# A minibinder against a type I restriction enzyme R protein domain

The starting design is a 69-residue minibinder that meets its target with two helices and the long loop between them. The target is the Type I restriction enzyme R protein N-terminal domain-containing protein of Candidatus Karelsulcia muelleri, possibly just one domain of it. All structures and binding effects described here are computed, and none is measured.

Target sequence: MTIKNKRYSLMLEKFKTIHFNGKLYVFCLIRKKYCILTKEEVVRQQIISYLIKNRGYNVNEIYVEFKYYIHNMTNKIDIIVFKKKRPFIIVECKSNDVNISYKYFDQIMKYYLIIKSKYLVLTNGIKNIIFGFQNNANDIEFFKKIPKNS

Starting binder: QKITLPKGPNYAKEVEKLVDLRLKEVIDLQEAAGYMFGDDESDNKSRVSSFAQQAYAILFEHLQEKMAQ

Folding the sequences together gives this model.
Amino acid sequence: MTIKNKRYSLMLEKFKTIHFNGKLYVFCLIRKKYCILTKEEVVRQQIISYLIKNRGYNVNEIYVEFKYYIHNMTNKIDIIVFKKKRPFIIVECKSNDVNISYKYFDQIMKYYLIIKSKYLVLTNGIKNIIFGFQNNANDIEFFKKIPKNS
Amino acid sequence: QKITLPKGPNYAKEVEKLVDLRLKEVIDLQEAAGYMFGDDESDNKSRVSSFAQQAYAILFEHLQEKMAQ
């Protein structure tokens, strides 16, 4: 079994899935609907599960494909977590096939400059870069895990 | 010890090179710190070299300037 096939097998065990019209779908607890199980969706659902089951965040604190408008352009954040009605965590998800590079800092920094979350996460489901800023943009810190919800 | 990267016509490219050089260091430390589903709840702050921290701070400053124009 290849790593890719093993990953889908684990999704079938841990998540609500269905087959429909020759495609595999996964139920998203946040969007409350079945979504096509693409490579990126695998990563997104794994992060959502991690946030809820391992880090203690509530479903109502998590938003997926969060839209905002700036300069007549629609922007969409993969996952955002709010805490006390303030942005707390922004997550940028890529498929497992994508190597994390500096280009992905561009994407998440675009969101951060508008939304100003305390934590930022870049992930491809295998590697996670978790970071945040103290005081201002020049005090970057890196973290081992997404902080537990306290 | 402070990294200084002179402004110039190739500044964006030089920032890219600096960050790429240190990217492996950041990734390796995060992997050692734990997995998405790992049980280790020890100290959560990653130890990244001063040079790596400065490289990413330079990247962030560059992105702020680029977007503020």
């Amino acid at each position: 079994m290849t790593i890719k096939n093993k990953r889908y097998s684990l999704m079938l065990e841990k998540f609500k899935t269905i087959h429909f019209n020759g495609k595999l779908y996964v139920f998203c607890l946040i969007r409350k609907k079945y979504c096509i199980l693409t490579k990126e969706e695998v990563v997104r659902q794994q992060i959502i599960s991690y946030l809820i089951k391992n880090r203690g965040y509530n479903v109502n604190e998590i938003y997926v494909e969060f839209k905002y408008y700036i300069h007549n352009m629609t922007n969409k954040i993969d996952i955002i977590v709010f805490k006390k009605k303030r942005p707390f965590i922004i997550v940028e998800c890529k498929s497992n096939d994508v190597n994390i590079s500096y280009k992905y800092f561009d994407q998440i920094m675009k969101y951060y400059l508008i939304i100003k979350s305390k934590y930022l996460v870049l992930t491809n489901g295998i590697k996670n870069i978790i970071f945040g800023f103290q005081n201002n943009a020049n005090d970057i810190e890196f973290f081992k895990k997404i902080p537990k919800n306290s | 010890q402070k990294i200084t990267l002179p402004k110039g016509p190739n500044y964006a490219k030089e920032v890219e090179k600096l960050v790429d050089l240190r990217l492996k260091e950041v990734i390796d430390l995060q992997e050692a710190a734990g997995y998405m589903f790992g049980d280790d709840e020890s100290d959560n702050k990653s130890r990244v070299s001063s040079f790596a921290q400065q490289a990413y701070a330079i990247l962030f400053e560059h992105l702020q300037e680029k977007m503020a124009q």

The binder's first helix lies across target Tyr102, Lys127 and Ile129. Its loop follows the target segment from Glu141 to Lys145, making backbone hydrogen bonds, and reaches target Tyr50 and Arg55. Its second helix covers a largely nonpolar patch that includes target Phe105, Met109 and Leu113. Each round edits the best design so far, called the template, and is judged against it.

## Helix contacts and the loop beside target Lys145

Round 1 makes E31H/F60Y. On this prediction, the pair would make binding far weaker. In the template, binder Glu31 forms a salt bridge with target Lys127, and binder Phe60 sits among target Met109, Tyr112, Leu113, Phe133 and Ala137. Histidine gives up the negative charge and tyrosine brings a hydroxyl into nonpolar surroundings, but the variant cannot be placed reliably, and neither edit can be singled out.

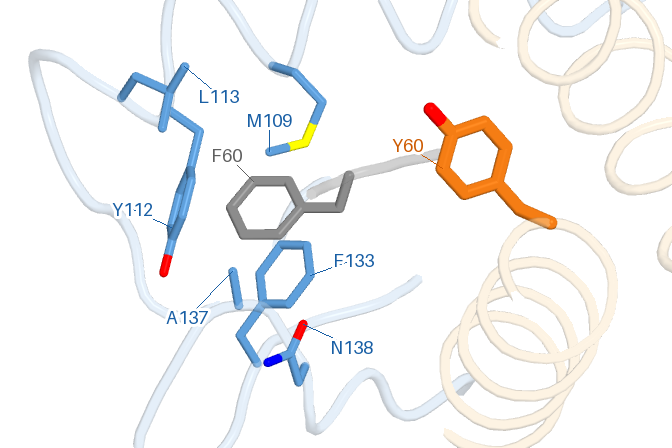
F60Y, with the variant laid onto the template's pose, showing the old side chain in gray, the new in orange, and target residues including Met109, Leu113 and Phe133 in blue. In every panel, a dashed line is a polar contact in that particular model; the description keeps to bonds found in a majority of the models.

In round 2, the binder bearing D40E is predicted to engage the target far less tightly than the template does. Binder Asp40 hydrogen-bonds to target Lys145 through its backbone, whereas the variant has no dependable modelled position. Glutamate keeps the charge and adds only a methylene, so the contacts do not explain so large a loss.

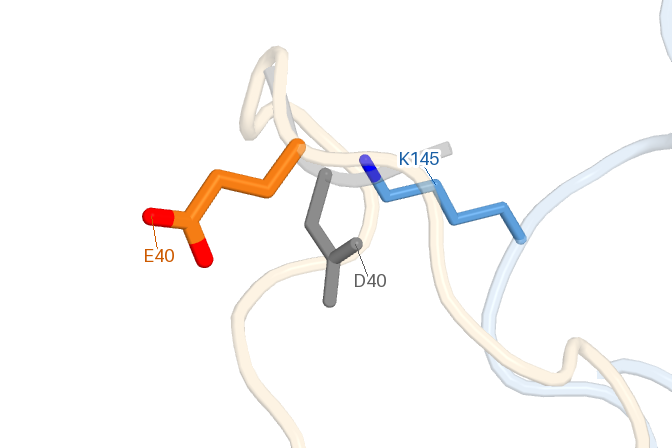
D40E beside target Lys145.

Round 3 makes Y35G, and predicted affinity goes up. Binder Tyr35 only grazes target Lys145, while Gly35 forms a backbone hydrogen bond to it. Binder Met36 also gains contact with target Ile146, and binder Gln53 bonds to the backbone of target Ile140. Glycine allows backbone angles that other residues disfavor, which may let the loop settle closer. Y35G is carried forward.

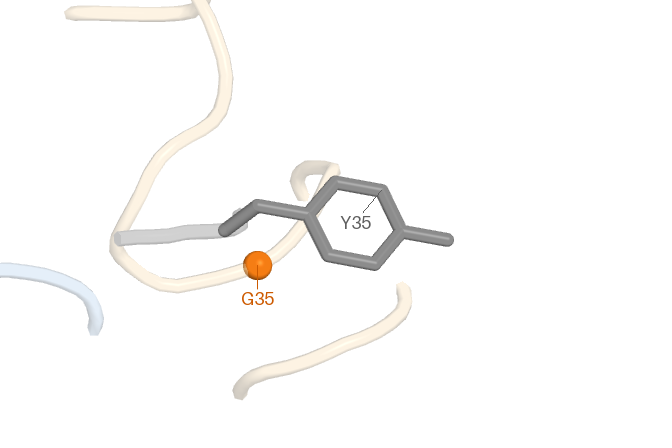
Y35G, with no target residue near enough to be drawn.

## The first helix at target Tyr102 and Lys127

In the presence of E16L/V19L, round 4's edits, modelled binding appears greatly diminished. Leu16 touches target Tyr102 as Glu16 does, and Leu19 joins it, although Val19 has no steady contact in this template. Binder Leu59 loses its own contact with that ring, and binder Ser46 parts from target Phe143. Crowding around the tyrosine is a possible cause, and either edit could contribute.

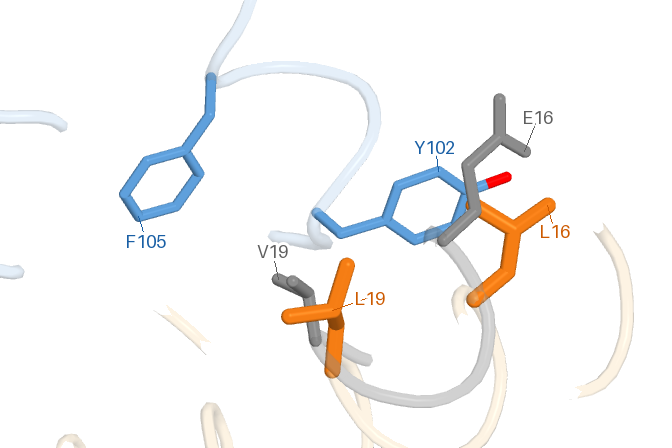
E16L/V19L beside target Tyr102 and Phe105.

In round 5, the E31L variant's computed affinity probably stays level with the template's. Binder Glu31 lies against target Lys127 and pairs with its charge, whereas Leu31 merely brushes target Ile126. The salt bridge seems to add little, as is common where water competes for the charges. As with any tie, the template is retained.

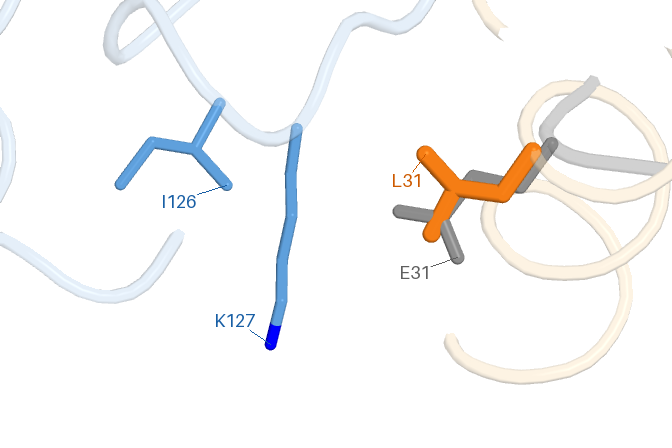
E31L beside target Ile126 and Lys127.

## The loop along target Phe142 to Lys145

Round 6 makes D43E/S46L, which on this prediction would make binding stronger. Binder position 43 keeps its backbone hydrogen bond to target Lys144, and position 46 keeps its backbone pairing with target Phe142. Leu46 covers target Phe142 and Phe143, as serine does, and extends to Lys144. Elsewhere, binder Phe37 meets target Gln46, while binder Gly35 loses its hydrogen bond. Added nonpolar burial is a plausible reason for the gain, though the edits are not separated. Both enter the template.

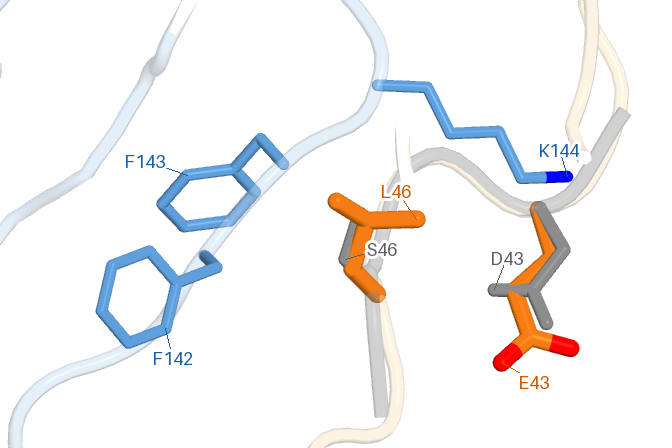
D43E/S46L beside target Phe142, Phe143 and Lys144.

In round 7, the binder bearing D20K/N44S is expected to engage the target about as tightly as the template does. Lys20 stays against target Tyr102 without aspartate's hydrogen bond to its backbone. Ser44 preserves backbone pairing with target Lys144 but gives up asparagine's contacts with target Phe143 and Lys145. Binder Leu23 shifts onto target Tyr102. The lost contacts may be dispensable, or the rearrangement may offset them.

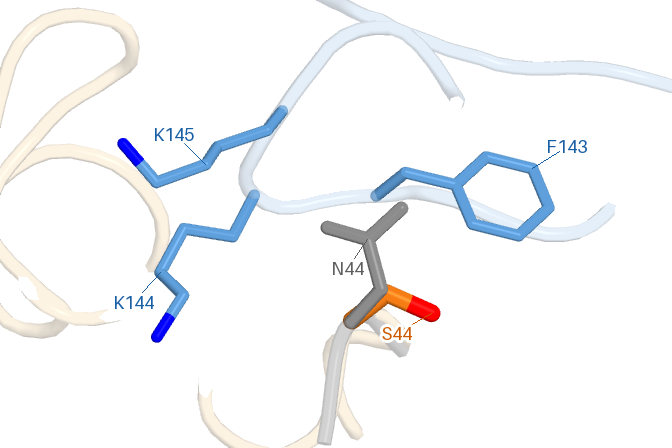
N44S beside target Phe143, Lys144 and Lys145.

## The target-facing side of the first helix

Round 8 makes V26R, and predicted affinity goes down sharply. Binder Val26 rests on target Phe142, and Arg26 reaches both that ring and target Ile129. These nonpolar partners offer little to replace the water around a charged group, which probably accounts for the penalty. The loop also rearranges, with binder Asp40 replacing Glu41 as the partner of target Arg55.

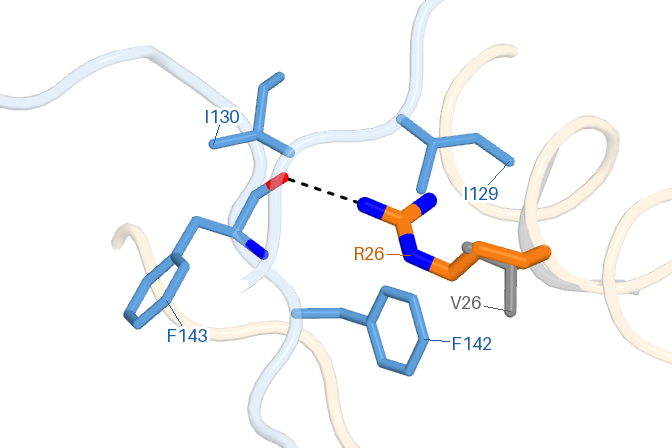
V26R among target Ile129, Ile130, Phe142 and Phe143.

With I27V in round 9, modelled binding appears unaffected. Binder Val27 is a carbon smaller than isoleucine but still meets target Lys127 and Ile129. Either branched, nonpolar side chain seems sufficient here.

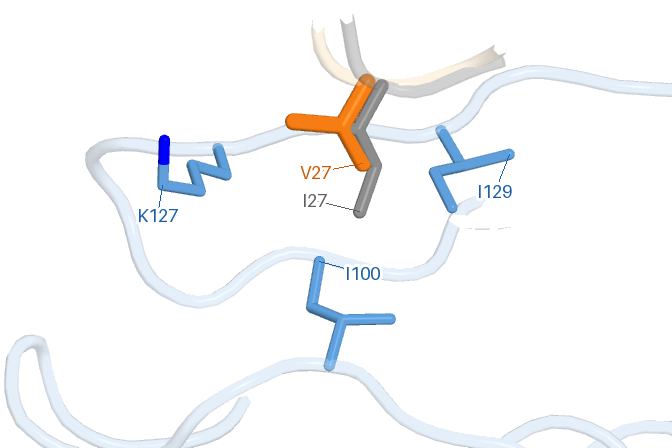
I27V beside target Ile100, Lys127 and Ile129.

In round 10, the E16I variant's predicted affinity probably remains level with the template's. Both side chains lean on target Tyr102, so the charge at binder position 16 seems unnecessary. This casts suspicion on V19L in round 4 without settling the matter, since both the replacement at 16 and the template differ.

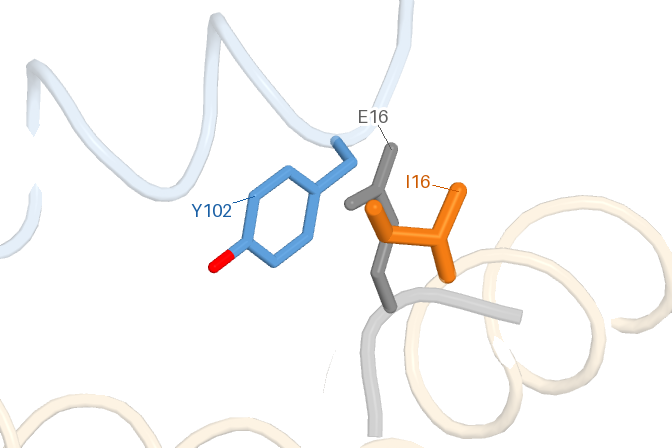
E16I beside target Tyr102.

## The second helix around target Met109

Round 11 makes F60W. On this prediction, binding would be essentially no different. Binder Trp60 keeps all of phenylalanine's neighbors and adds a hydrogen bond to target Asn138, while binder Met36 and Gly38 lose their backbone bonds to target Lys145. The site apparently has room for a larger ring, so bulk alone is an unlikely explanation for round 1.

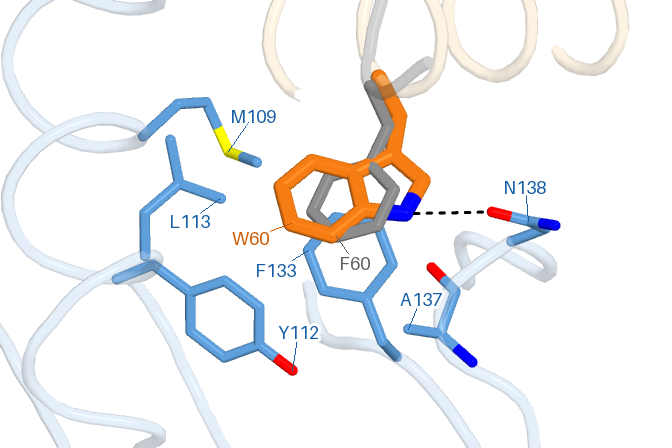
F60W among target Met109, Tyr112, Leu113, Phe133, Ala137 and Asn138.

In round 12, the binder bearing L63H is computed to hold the target about as tightly as the template does. Binder Leu63 touches target Met109. His63 keeps that contact, reaches target Lys110 and hydrogen-bonds to target Asp106. The new bond may only repay the cost of taking polar groups out of water.

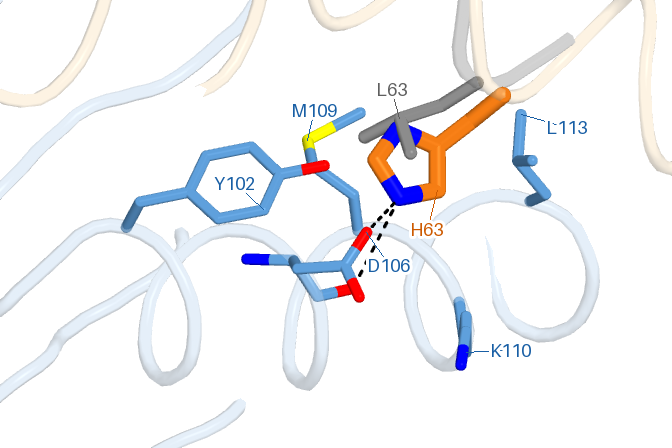
L63H near target Asp106, Met109 and Lys110.

## The loop at target Tyr50 and Phe142

Round 13 makes M36R, and predicted affinity goes down. Binder Met36 nestles among target Tyr50, Asn128, Ile130 and Ile146, with its backbone bonded to target Tyr50 and Lys145. Arg36 loses those bonds and only skims target Tyr50 and Asn128. A flexible, uncharged side chain seems to suit this mostly nonpolar site and may hold the adjoining backbone in place.

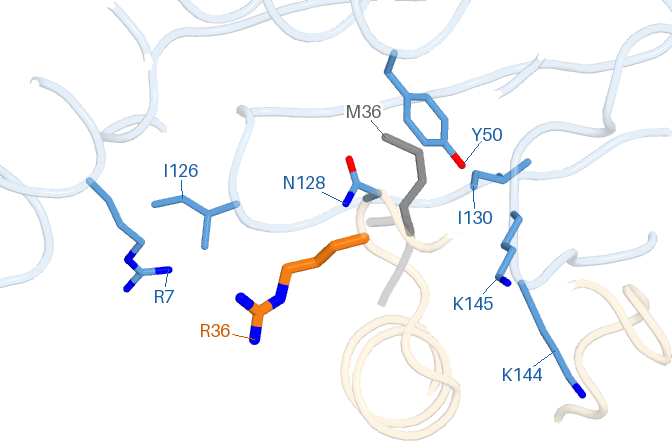
M36R near target Tyr50, Asn128, Ile130 and Lys145.

In the presence of G35E in round 14, computed binding appears diminished. Binder Gly35 lightly touches target Lys144 and Lys145, and Glu35 finds no lasting partner. Binder Met36 loses its backbone bond to target Lys145, and binder Glu41 its salt bridge with target Arg55. With glycine outranking both tyrosine and glutamate, this position probably matters through the shape of the loop.

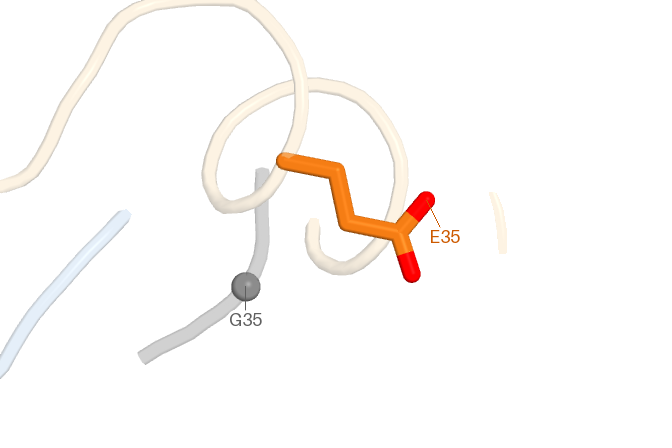
G35E, with the old binder laid onto the new pose and no target residue close enough to be drawn.

In round 15, the L46W variant's predicted affinity probably sinks below the template's. Binder Trp46 retains leucine's backbone pairing with target Phe142 and its contacts from Phe142 to Lys144. The contacts do not explain the decline, though the rigid indole may fit less comfortably.

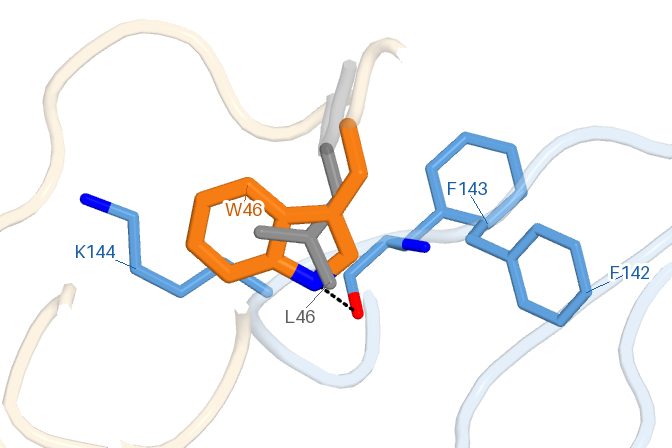
L46W beside target Phe142, Phe143 and Lys144.

## The second helix near target Phe105

Round 16 makes L59Y. On this prediction, the edit would make binding far stronger. Binder Leu59 contacts target Tyr102 and Phe105. Tyr59 keeps both, extends to target Met109 and Asp106, and hydrogen-bonds to the aspartate. Nearby, binder Tyr56 leaves target Phe142 for Met109 and Phe133 and bonds to the backbone of target Ala137. Tyrosine probably suits position 59 because its ring covers nonpolar surface while its hydroxyl can reach a polar partner at the edge. L59Y joins the template.

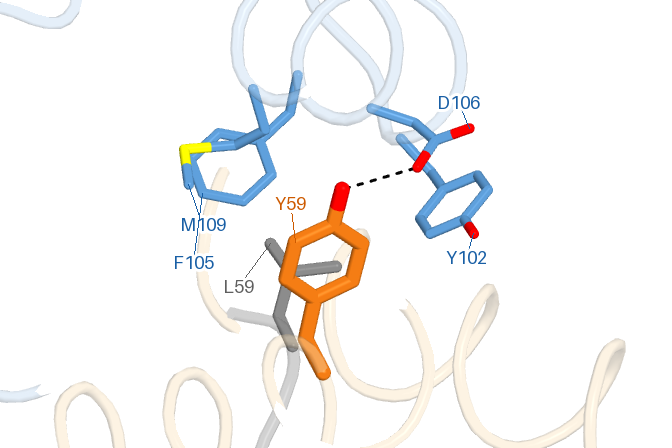
L59Y among target Tyr102, Phe105, Asp106 and Met109.

## The middle of the loop

In round 17, the binder bearing N44L is predicted to engage the target far less tightly than the template does. Binder Asn44 lies against target Phe143 and Lys145, pairs its backbone with target Lys144, and bonds through its side chain to the backbone of Lys145. The leucine variant yields no trustworthy arrangement. Serine also loses that side-chain bond yet is tolerated alongside D20K, so leucine's branched, nonpolar bulk is the likelier difficulty.

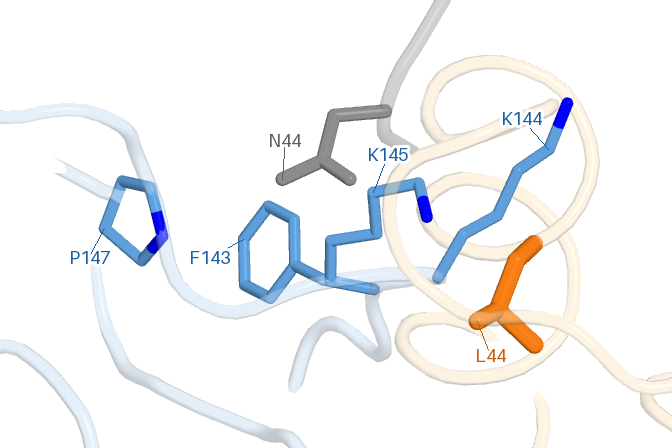
N44L, with the variant laid onto the template's pose, near target Phe143, Lys144, Lys145 and Pro147.

Round 18 makes D40W, and predicted affinity stays about the same. Binder Asp40 has only glancing contact with target Lys144 and Lys145 in this template. Trp40 bonds to Lys145 through its backbone, which requires no particular side chain. Neither small size nor negative charge seems essential, leaving the D40E result on the starting template unexplained.

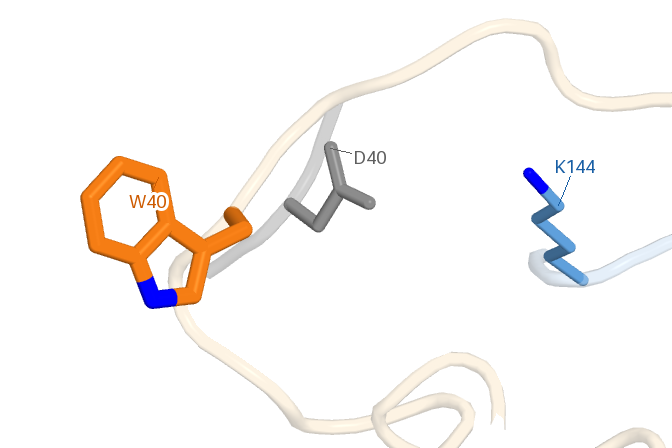
D40W beside target Lys144.

## The whole interface

The best design overall is the round 16 variant, which carries Y35G/D43E/S46L/L59Y. It is predicted to bind far more strongly than the start, and its interface is modelled with confidence.

Final binder: QKITLPKGPNYAKEVEKLVDLRLKEVIDLQEAAGGMFGDDESENKLRVSSFAQQAYAIYFEHLQEKMAQ

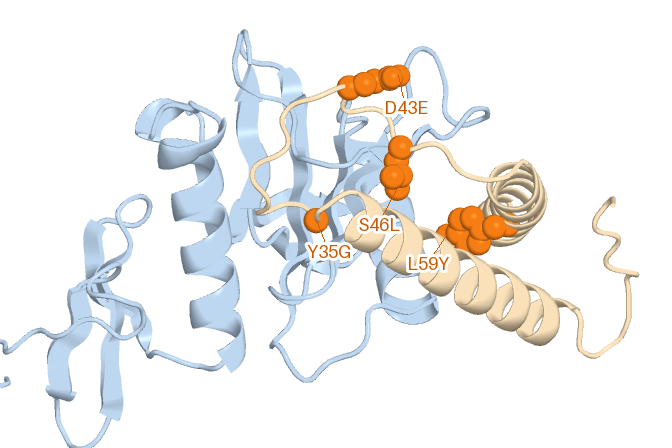
The final complex, with the target in pale blue, the binder in pale orange and side chains that differ from the start as orange spheres.

On the binder's second helix, the predictions favor aromatic residues over the patch around target Phe105 and Met109. The clearest preference is for tyrosine at 59, within reach of target Asp106 and flanked by binder Tyr56 and phenylalanine or tryptophan at 60. Position 63 accepts leucine or histidine. On the first helix, they favor compact nonpolar residues at 26 and 27, facing target Phe142 and Ile129, while the charges at binder positions 16 and 31 each appear optional.

In the binder's loop, they favor backbone hydrogen bonding along target Phe142 to Lys145, supported by glycine at 35, methionine at 36, a small polar residue at 44 and leucine at 46, the last introduced together with glutamate at 43. They argue against arginine at 26 or 36, tyrosine or glutamate at 35, leucine at 44 and tryptophan at 46. D40E and the pairs E31H/F60Y and E16L/V19L are also disfavored on the templates where they are tried.